Designing an antibody Fv against a Micrococcus LytR/CpsA/Psr regulator C-terminal domain-containing protein

Target sequence: MRGTHVTVYNATRSQGLAASYAQRLTSAGYTSVDAKNWSGYGIQSSTVLYNGSANKAAAEAVGKELGFPVMQTPNLQVNGVAVVVTG

Starting VH and VL, each numbered sequentially: VH: QVQLVQSGAEVKKPGASVKVSCKASGYDFTENFYHWVRQAPGQGLEWIGKIYPKSGTTHFNQKFEDRATLTVDRSTSTVYMELSSLRSEDTAVYYCAKTAFFGPDYWGQGTTVTVSS VL: DIQMTQSPSSLSASVGDRVTITCRTSGNIDNLLAWYQQKPGKAPKLLIYNANRLADAVPSRFSGSGSGTDYTLTISSLQPEDFATYYCQHEDEYYATFGGGTKVEIK

Predicted complex (target, then binder):
């Protein structure tokens, strides 16, 4: 069941990168996916982010779907899981 | 370019209040937490609190909860920290810092606040 | 609230030395730990986040390790620019705290 909300952040200057990943997740069955621009500290590689133990399994599933590592951050303010893409 | 520029040094008497500003530029102000951290002379770093400008949500170190106020002005991309009922032990450098990841990653230059009679 | 005990409070070392600094926490923080470097008169600079991830543009001689309640910052070969004070930091949704600091001095 892929009902967890996922927000995809574009950490590049390439237009449409976050939307492209959002479409991949939608095609994989995720029913609630947003795309936004990233303004955080520069990270070196694409990463799945979550906050709290309740979101860990969902984050790992998204990480497996996209091939990205998963990390916890206490500063995540979106519902569900975030993905930051660098390419 | 990410920048956090703080207001200038302050000298205050015991019992007064101080309000320090921290102006952000080079990124989306509302998508980040802002922290305030102080450092007394010769001492370590002490966390005061944080604010999320988009919602106005604040969290404080219990030590400062009764005296510290954090606010934002979204139109100027500025965070403020006000500390009331000042004592000599409040003499410190006060830093603002932002994060959208794993804690404070960009820091302001610091604001020296001196509390003396 | 999590308490952070950093050790040692100071150490003296020579250029080229391997330096280790530890941070012990009062409860499991599940790798929500960062390391900062601070030089006199300057704001802290992020070195390590999530216990073992190197921040952008930080030299590879810096590394972080540990889990649960025990965390370590290692400088594999100390350089002249590494003489500074180092802080561990933990944060959750509601609170943040810093360790007491470790001053690394030239021998």
């Amino acid at each position: 069941m892929r009902g967890t909300h996922v927000t995809v952040y574009n950490a590049t200057r390439s237009q449409g990168l976050a939307a492209s990943y959002a479409q991949r997740l939608t095609s994989a069955g995720y029913t609630s996916v947003d795309a936004k621009n990233w303004s955080g500290y520069g990270i070196q590689s694409s990463t799945v982010l979550y906050n709290g133990s309740a979101n860990k399994a969902a984050a790992e599933a998204v990480g497996k779907e996209l091939g990205f590592p998963v990390m916890q951050t206490p500063n995540l303010q979106v519902n569900g899981v975030a993905v930051v893409v660098t390419g | 370019q990410v920048q956090l520029v703080q207001s200038g040094a302050e000298v205050k008497k015991p019992g007064a209040s101080v309000k320090v500003s921290c102006k952000a530029s080079g990124y989306d102000f509302t998508e980040n937490f802002y922290h305030w951290v102080r450092q007394a002379p010769g001492q370590g770093l002490e966390w005061i609190g944080k604010i999320y400008p988009k919602s106005g949500t604040t969290h404080f170190n219990q030590k400062f909860e009764d005296r510290a106020t954090l606010t934002v002005d979204r139109s100027t991309s500025t965070v403020y920290m006000e500390l009331s009922s000042l004592r000599s032990e409040d003499t410190a450098v006060y830093y603002c810092a932002k994060t959208a990841f794993f804690g404070p990653d960009y820091w302001g230059q610091g604001t020296t606040v001196t509390v003396s009679s | 609230d999590i308490q952070m005990t950093q050790s040692p409070s100071s150490l003296s070392a020579s250029v080229g030395d391997r330096v280790t600094i530890t941070c012990r926490t009062s409860g499991n923080i599940d790798n929500l730990l960062a390391w900062y470097q601070q030089k006199p008169g300057k704001a802290p600079k992020l070195l390590i986040y999530n216990a073992n991830r190197l921040a952008d543009a930080v030299p590879s001689r810096f590394s972080g390790s540990g889990s649960g309640t025990d965390y370590t910052l290692t400088i594999s070969s100390l350089q002249p620019e590494d003489f500074a004070t180092y802080y561990c930091q933990h944060e959750d949704e509601y609170y943040a705290t810093f360790g007491g600091g470790t001053k690394v001095e030239i021998k």

All structures and binding effects described here are computed predictions, and none has been measured.

1. VL Ile29, in CDR-L1, has no consistent contact with the target. Does VL I29V make this binder stickier? No, it is predicted to be about equally sticky, and the starting design stays. Valine makes no lasting contact either, which probably explains why losing a methyl group matters little, although elsewhere VH Val2 now meets target Tyr41.

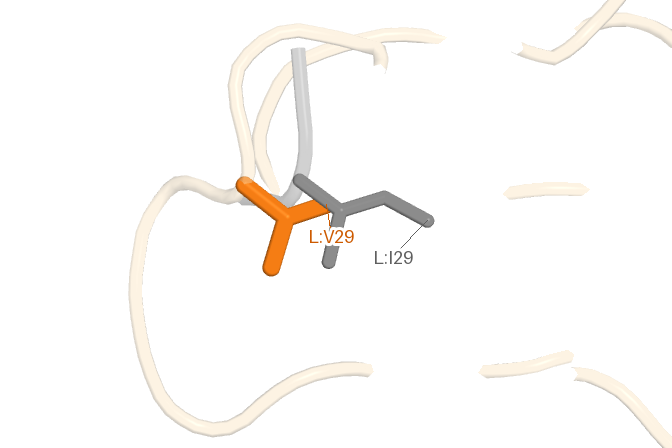
VL I29V is shown with the old side chain gray and the new one orange; target residues, blue in close-ups, are too distant to appear. The close-ups each come from a single predicted structure, whose polar contacts are dashed; the description keeps to bonds found in a majority of the models.

2. VH Glu31 only grazes target Ser39, while VL Glu91, in CDR-L3, rests against target Pro74 and hydrogen-bonds to Asn75. Does VH E31N with VL E91V reduce affinity? Yes, predicted affinity falls sharply, and the pair is dropped. No reliable bound structure emerges. Valine cannot replace the hydrogen bond to Asn75, a plausible cause, though the two substitutions are not separated.

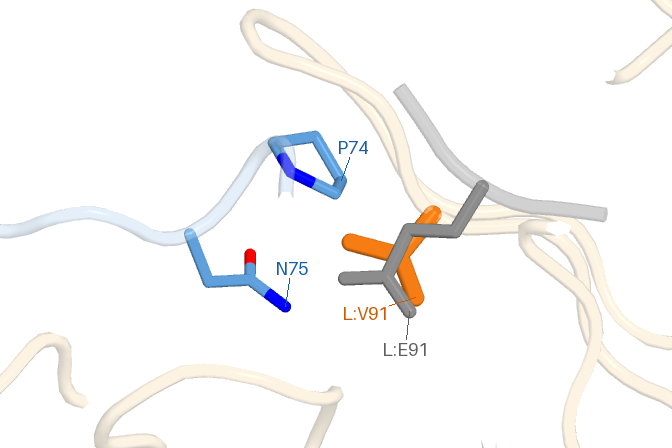
VL E91V is shown beside target Pro74 and Asn75.

3. VH Phe102, in CDR-H3, lies against target Met71 and Thr73, and framework VL Tyr49 brushes that same methionine. Does VH F102K with VL Y49L hurt binding? Yes, it is predicted to hurt badly, and neither is kept. The binder's placement becomes uncertain. A charged lysine probably suits the greasy methionine poorly, but losing the tyrosine may also contribute.

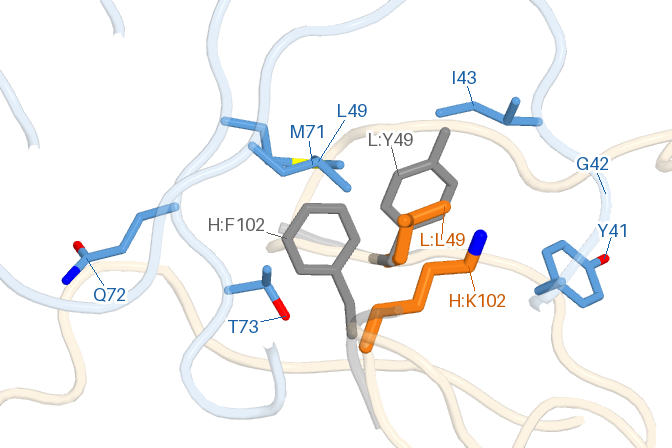
VH F102K and VL Y49L are shown with target residues including Ile43, Leu49, Met71 and Thr73.

4. VL Asn50, in CDR-L2, lightly touches target Met71 and Gln72, and VL Glu91 engages target Pro74 and Asn75. What does VL N50D/E91Q do to the interaction? It loosens the modelled interaction, so the starting design stands. The new contacts cannot be assigned with confidence. Glutamine keeps glutamate's shape without its charge, suggesting that the charge matters, although the new aspartate could also be responsible.

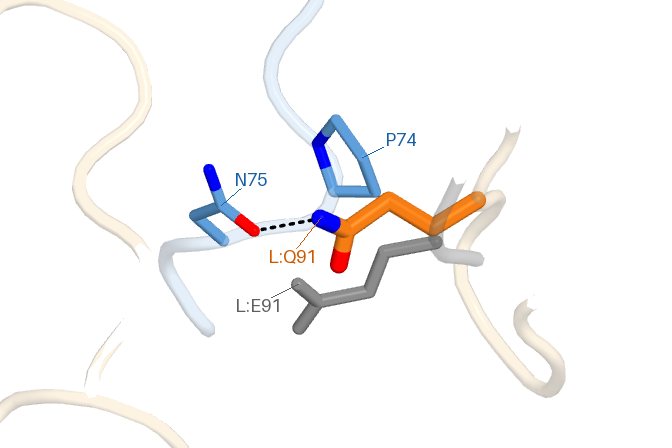
VL E91Q is shown beside target Pro74 and Asn75.

5. VH Lys98, in CDR-H3, just reaches target Tyr41. Will the target be bound less tightly after VH K98R? No, it is expected to be held about equally tightly, and lysine stays. Arginine hydrogen-bonds to the backbone of target Ser39 and VH Phe101 gains contact with target Leu76, but VL Glu93 loses its hydrogen bond to target Asn51. These changes may roughly cancel.

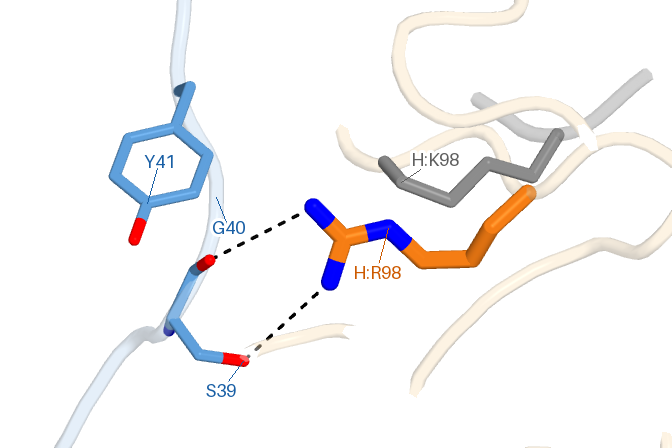
VH K98R is shown with target Ser39, Gly40 and Tyr41.

6. VH Phe102 contacts target Met71 and Thr73, VL Arg53 in CDR-L2 leans on that methionine, and VL Glu93 in CDR-L3 hydrogen-bonds to target Asn51. Does VH F102Y with VL R53I/E93L make the binder stickier? No, it is predicted to be far less sticky, and the variant is discarded. Without a dependable bound structure, the cause is unclear. The added hydroxyl may be hard to bury, and leucine cannot supply glutamate's hydrogen bond.

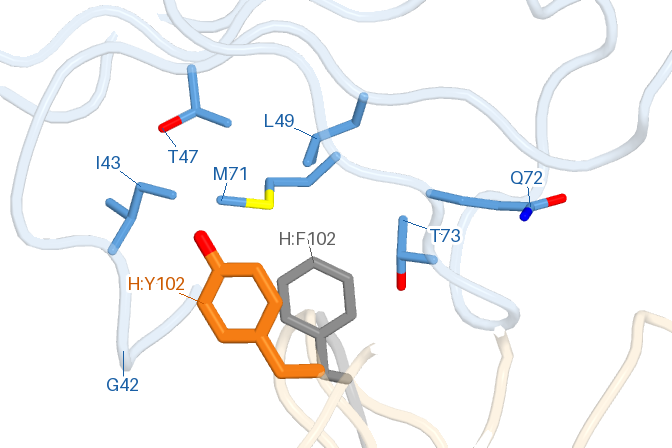
VH F102Y is shown with target residues including Ile43, Leu49, Met71 and Thr73.

7. VH Tyr52, in CDR-H2, sits against target Gln77. In CDR-L1, VL Leu32 meets target Gln72, while VL Ile29 has no regular partner. Does VH Y52N with VL I29V/L32Q reduce affinity? No, predicted affinity increases, making this the best design so far. VH Asn52 hydrogen-bonds to target Gln77, and VL Gln32 skims target Gln72, Thr73 and Pro74. VH Thr30 gains a backbone hydrogen bond to target Gln77, and VH Val2 and Tyr27 reach target Tyr41 and Ser39, respectively, though VL Glu93 releases target Asn51. Polar partners may suit the two target glutamines. VL I29V alone was neutral, but the other two substitutions cannot be disentangled.

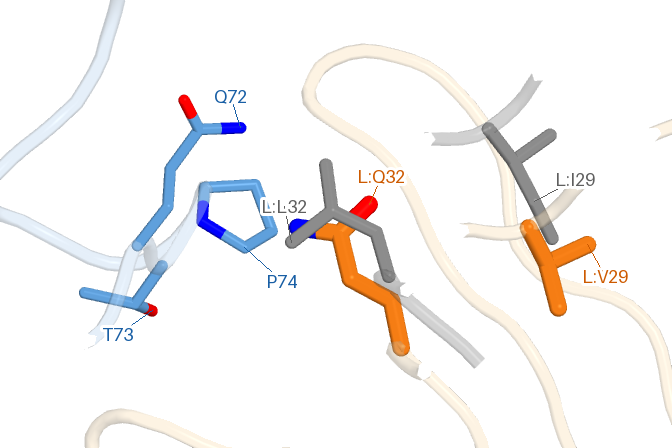
VL I29V/L32Q is shown with target Gln72, Thr73 and Pro74.

8. In this new background, VL Glu91 still hydrogen-bonds to target Asn75. Does VL E91K hurt binding? Yes, computed binding suffers greatly, and glutamate is retained. No convincing complex is found. Lysine reverses the charge and cannot accept a hydrogen bond. Together with the valine and glutamine variants, this single substitution suggests that the site prefers a carboxylate.

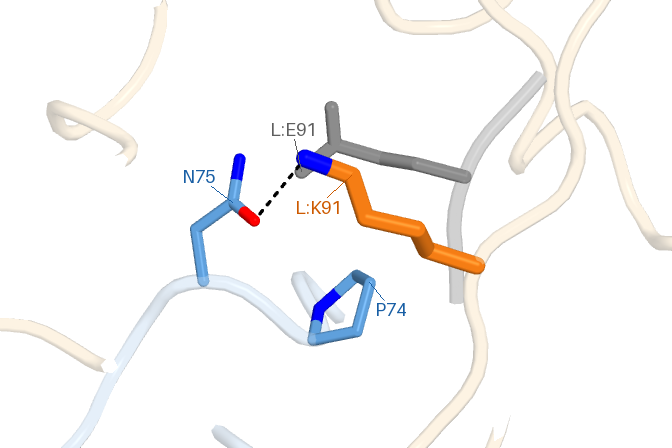
VL E91K is shown beside target Pro74 and Asn75.

9. VH Thr99, in CDR-H3, nestles against target Asn75. What does VH T99H do to the interaction? It is predicted to loosen it greatly, so threonine stays. The bound arrangement is unresolved, but the larger imidazole ring may not fit beside the asparagine.

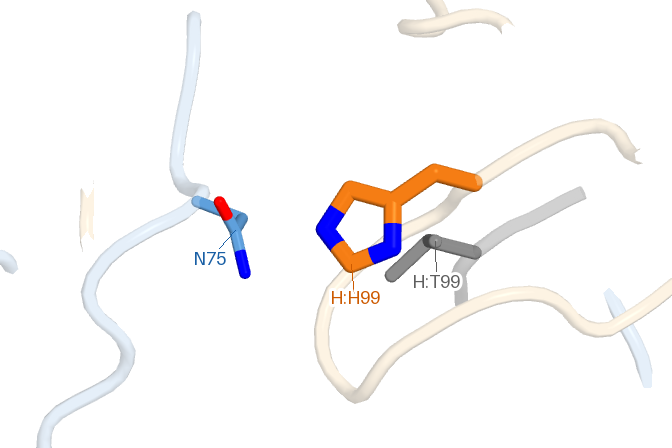
VH T99H is shown beside target Asn75.

10. VH Phe33, in CDR-H1, spans target Asn75, Leu76 and Gln77. Will the target be bound less tightly after VH F33D? Yes, much less tightly in the prediction, and the substitution is rejected. The binder cannot be placed reliably. Aspartate probably gives up the ring's broad contact with this loop while adding a charge that is costly to bury.

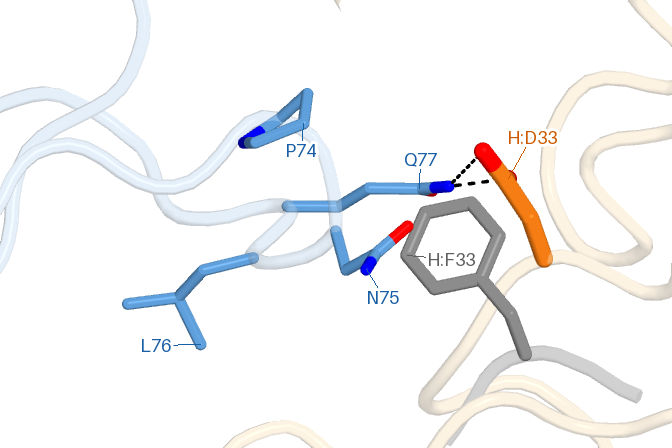
VH F33D is shown with target Pro74, Asn75, Leu76 and Gln77.

11. VH Thr30, in CDR-H1, hydrogen-bonds through its backbone to target Gln77, while VH Pro104, in CDR-H3, has no persistent target contact. Does VH T30A/P104Y make the binder stickier? Yes, it is modelled as stickier and becomes the best design so far. Alanine keeps the backbone bond, and tyrosine finds no stable partner. VH Tyr27 shifts from target Ser39 to Gly40, the bond from VH Asp28 to target Ser39 becomes backbone-to-backbone, and VH Asn32 bonds to the backbone of target Gly40. VH Glu31 loses a hydrogen bond to target Tyr9. CDR-H1 may settle more favorably, but the substituted residues' own contacts do not explain the gain.

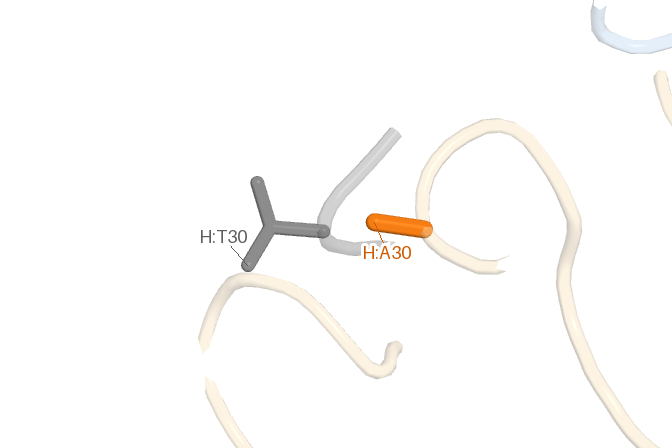
VH T30A is shown with no target residue near enough to draw.

12. VH Asn32, in CDR-H1, now hydrogen-bonds to the backbone of target Gly40. Does VH N32V reduce affinity? No, predicted affinity rises, and valine joins the best design so far. It fits against target Gly40, while VH Glu31 gains a backbone hydrogen bond to target Trp38 and VH Ala100 meets target Gly42. Glycine leaves its backbone accessible, so a compact nonpolar neighbor may let the loops approach more closely.

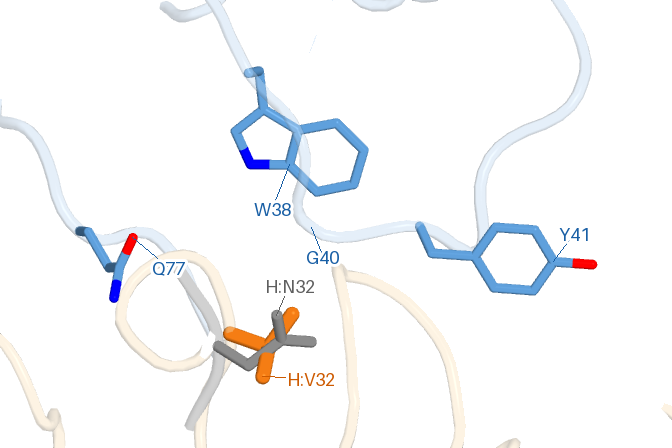
VH N32V is shown with target Trp38, Gly40, Tyr41 and Gln77.

13. VH Thr99 still rests on target Asn75. Does VH T99I hurt binding? Yes, it is expected to hurt severely, and threonine is kept. There is no trustworthy complex to inspect. Isoleucine preserves threonine's branching but, like histidine, is larger and lacks the hydroxyl, so size, the hydroxyl or both probably matter.

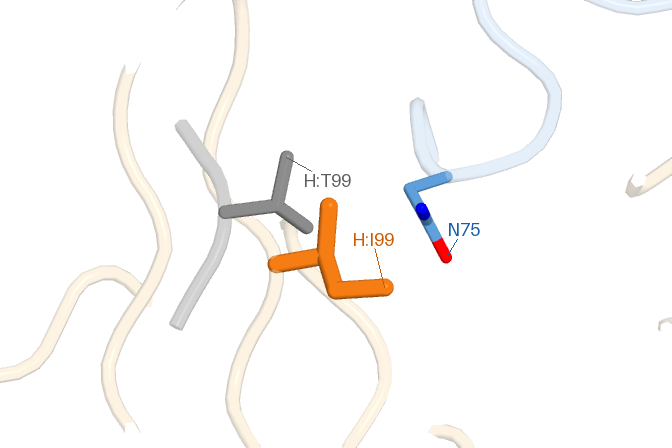
VH T99I is shown beside target Asn75.

14. VH Phe101, in CDR-H3, is surrounded by target Trp38, Ile43, Leu49, Thr73, Leu76 and Val84, and its backbone bonds to that threonine. VL Tyr49 has no lasting contact, and VL Glu93 again hydrogen-bonds to target Asn51. What does VH F101Y with VL Y49A/E93A do to the interaction? It greatly loosens the predicted interaction, and none is carried forward. The binding geometry becomes uncertain. A hydroxyl in this hydrophobic pocket is a likely penalty, though either alanine may contribute.

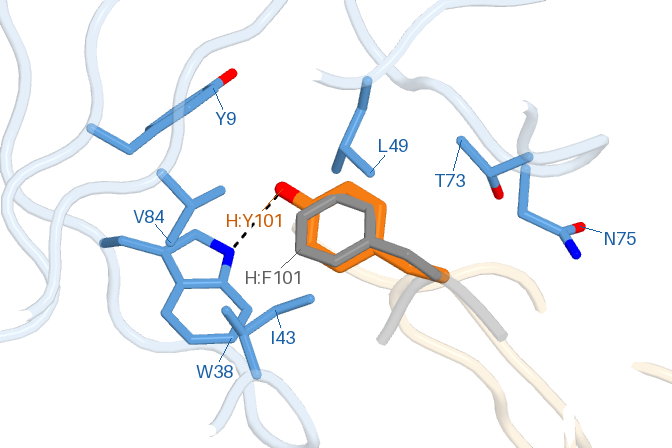
VH F101Y is shown with target residues including Trp38, Ile43, Leu49 and Val84.

15. VH Phe102 covers target Leu49, Met71 and Thr73, VL Gln32 now hydrogen-bonds to target Gln72, and VL Arg53 adjoins target Met71. Will the target be bound less tightly after VH F102V with VL Q32S/R53F? Yes, it is predicted to be held less tightly, and the variant is set aside. Valine only grazes target Ile43, Leu49 and Thr73, and serine has no steady partner. VL Phe53 contacts target Pro69 and Met71, and VL Tyr49 also meets that methionine, but VH Tyr27, Asp28 and Glu31 lose interactions with target Gly40, Ser39 and Trp38, respectively. The shorter side chains may sacrifice more than the new ring supplies.

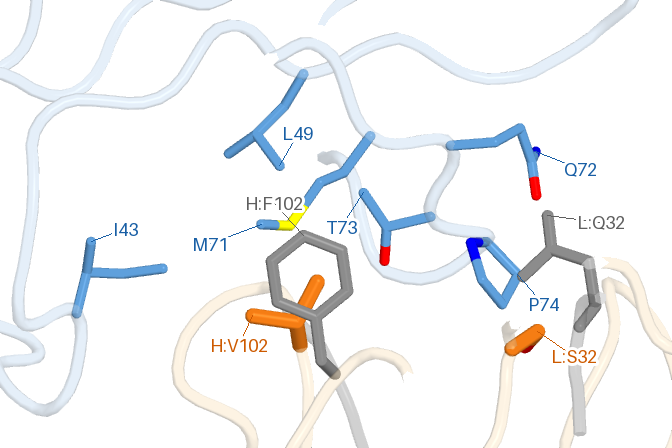
VH F102V and VL Q32S are shown with target residues including Leu49, Met71, Gln72 and Thr73.

The best design overall is variant 12, which carries VH T30A/N32V/Y52N/P104Y and VL I29V/L32Q. It is predicted to bind far better than the start, with a confidently modelled interface.

Final sequence: VH: QVQLVQSGAEVKKPGASVKVSCKASGYDFAEVFYHWVRQAPGQGLEWIGKINPKSGTTHFNQKFEDRATLTVDRSTSTVYMELSSLRSEDTAVYYCAKTAFFGYDYWGQGTTVTVSS VL: DIQMTQSPSSLSASVGDRVTITCRTSGNVDNQLAWYQQKPGKAPKLLIYNANRLADAVPSRFSGSGSGTDYTLTISSLQPEDFATYYCQHEDEYYATFGGGTKVEIK

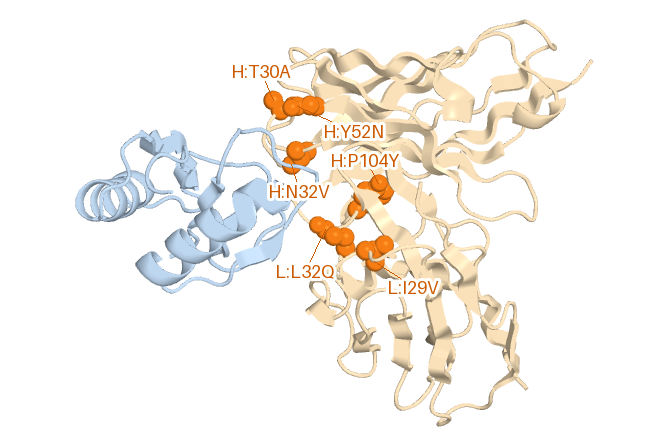
The final complex shows the target in pale blue and the binder in pale orange, with side chains that differ from the start as orange spheres.

Against this target, the predictions favor phenylalanine at VH 101, in the hydrophobic pocket, and at VH 102, over target Leu49 and Met71, though both were changed only alongside other positions. Around target Asn75, they favor an aromatic ring at VH 33, a small threonine at VH 99 and a carboxylate at VL 91, each supported by single substitutions.

Around this core, they favor compact, nonpolar VH Val32 against target Gly40, with CDR-H1 backbone bonds to target Trp38 and Ser39. The amides VH Asn52 and VL Gln32, facing target Gln77 and Gln72, are supported only in combination, as are VH Ala30 and Tyr104. The predictions argue against bulk at VH 99, aspartate at VH 33 and loss of the acid at VL 91 and, less certainly, against adding polarity to either CDR-H3 phenylalanine or shrinking VH Phe102.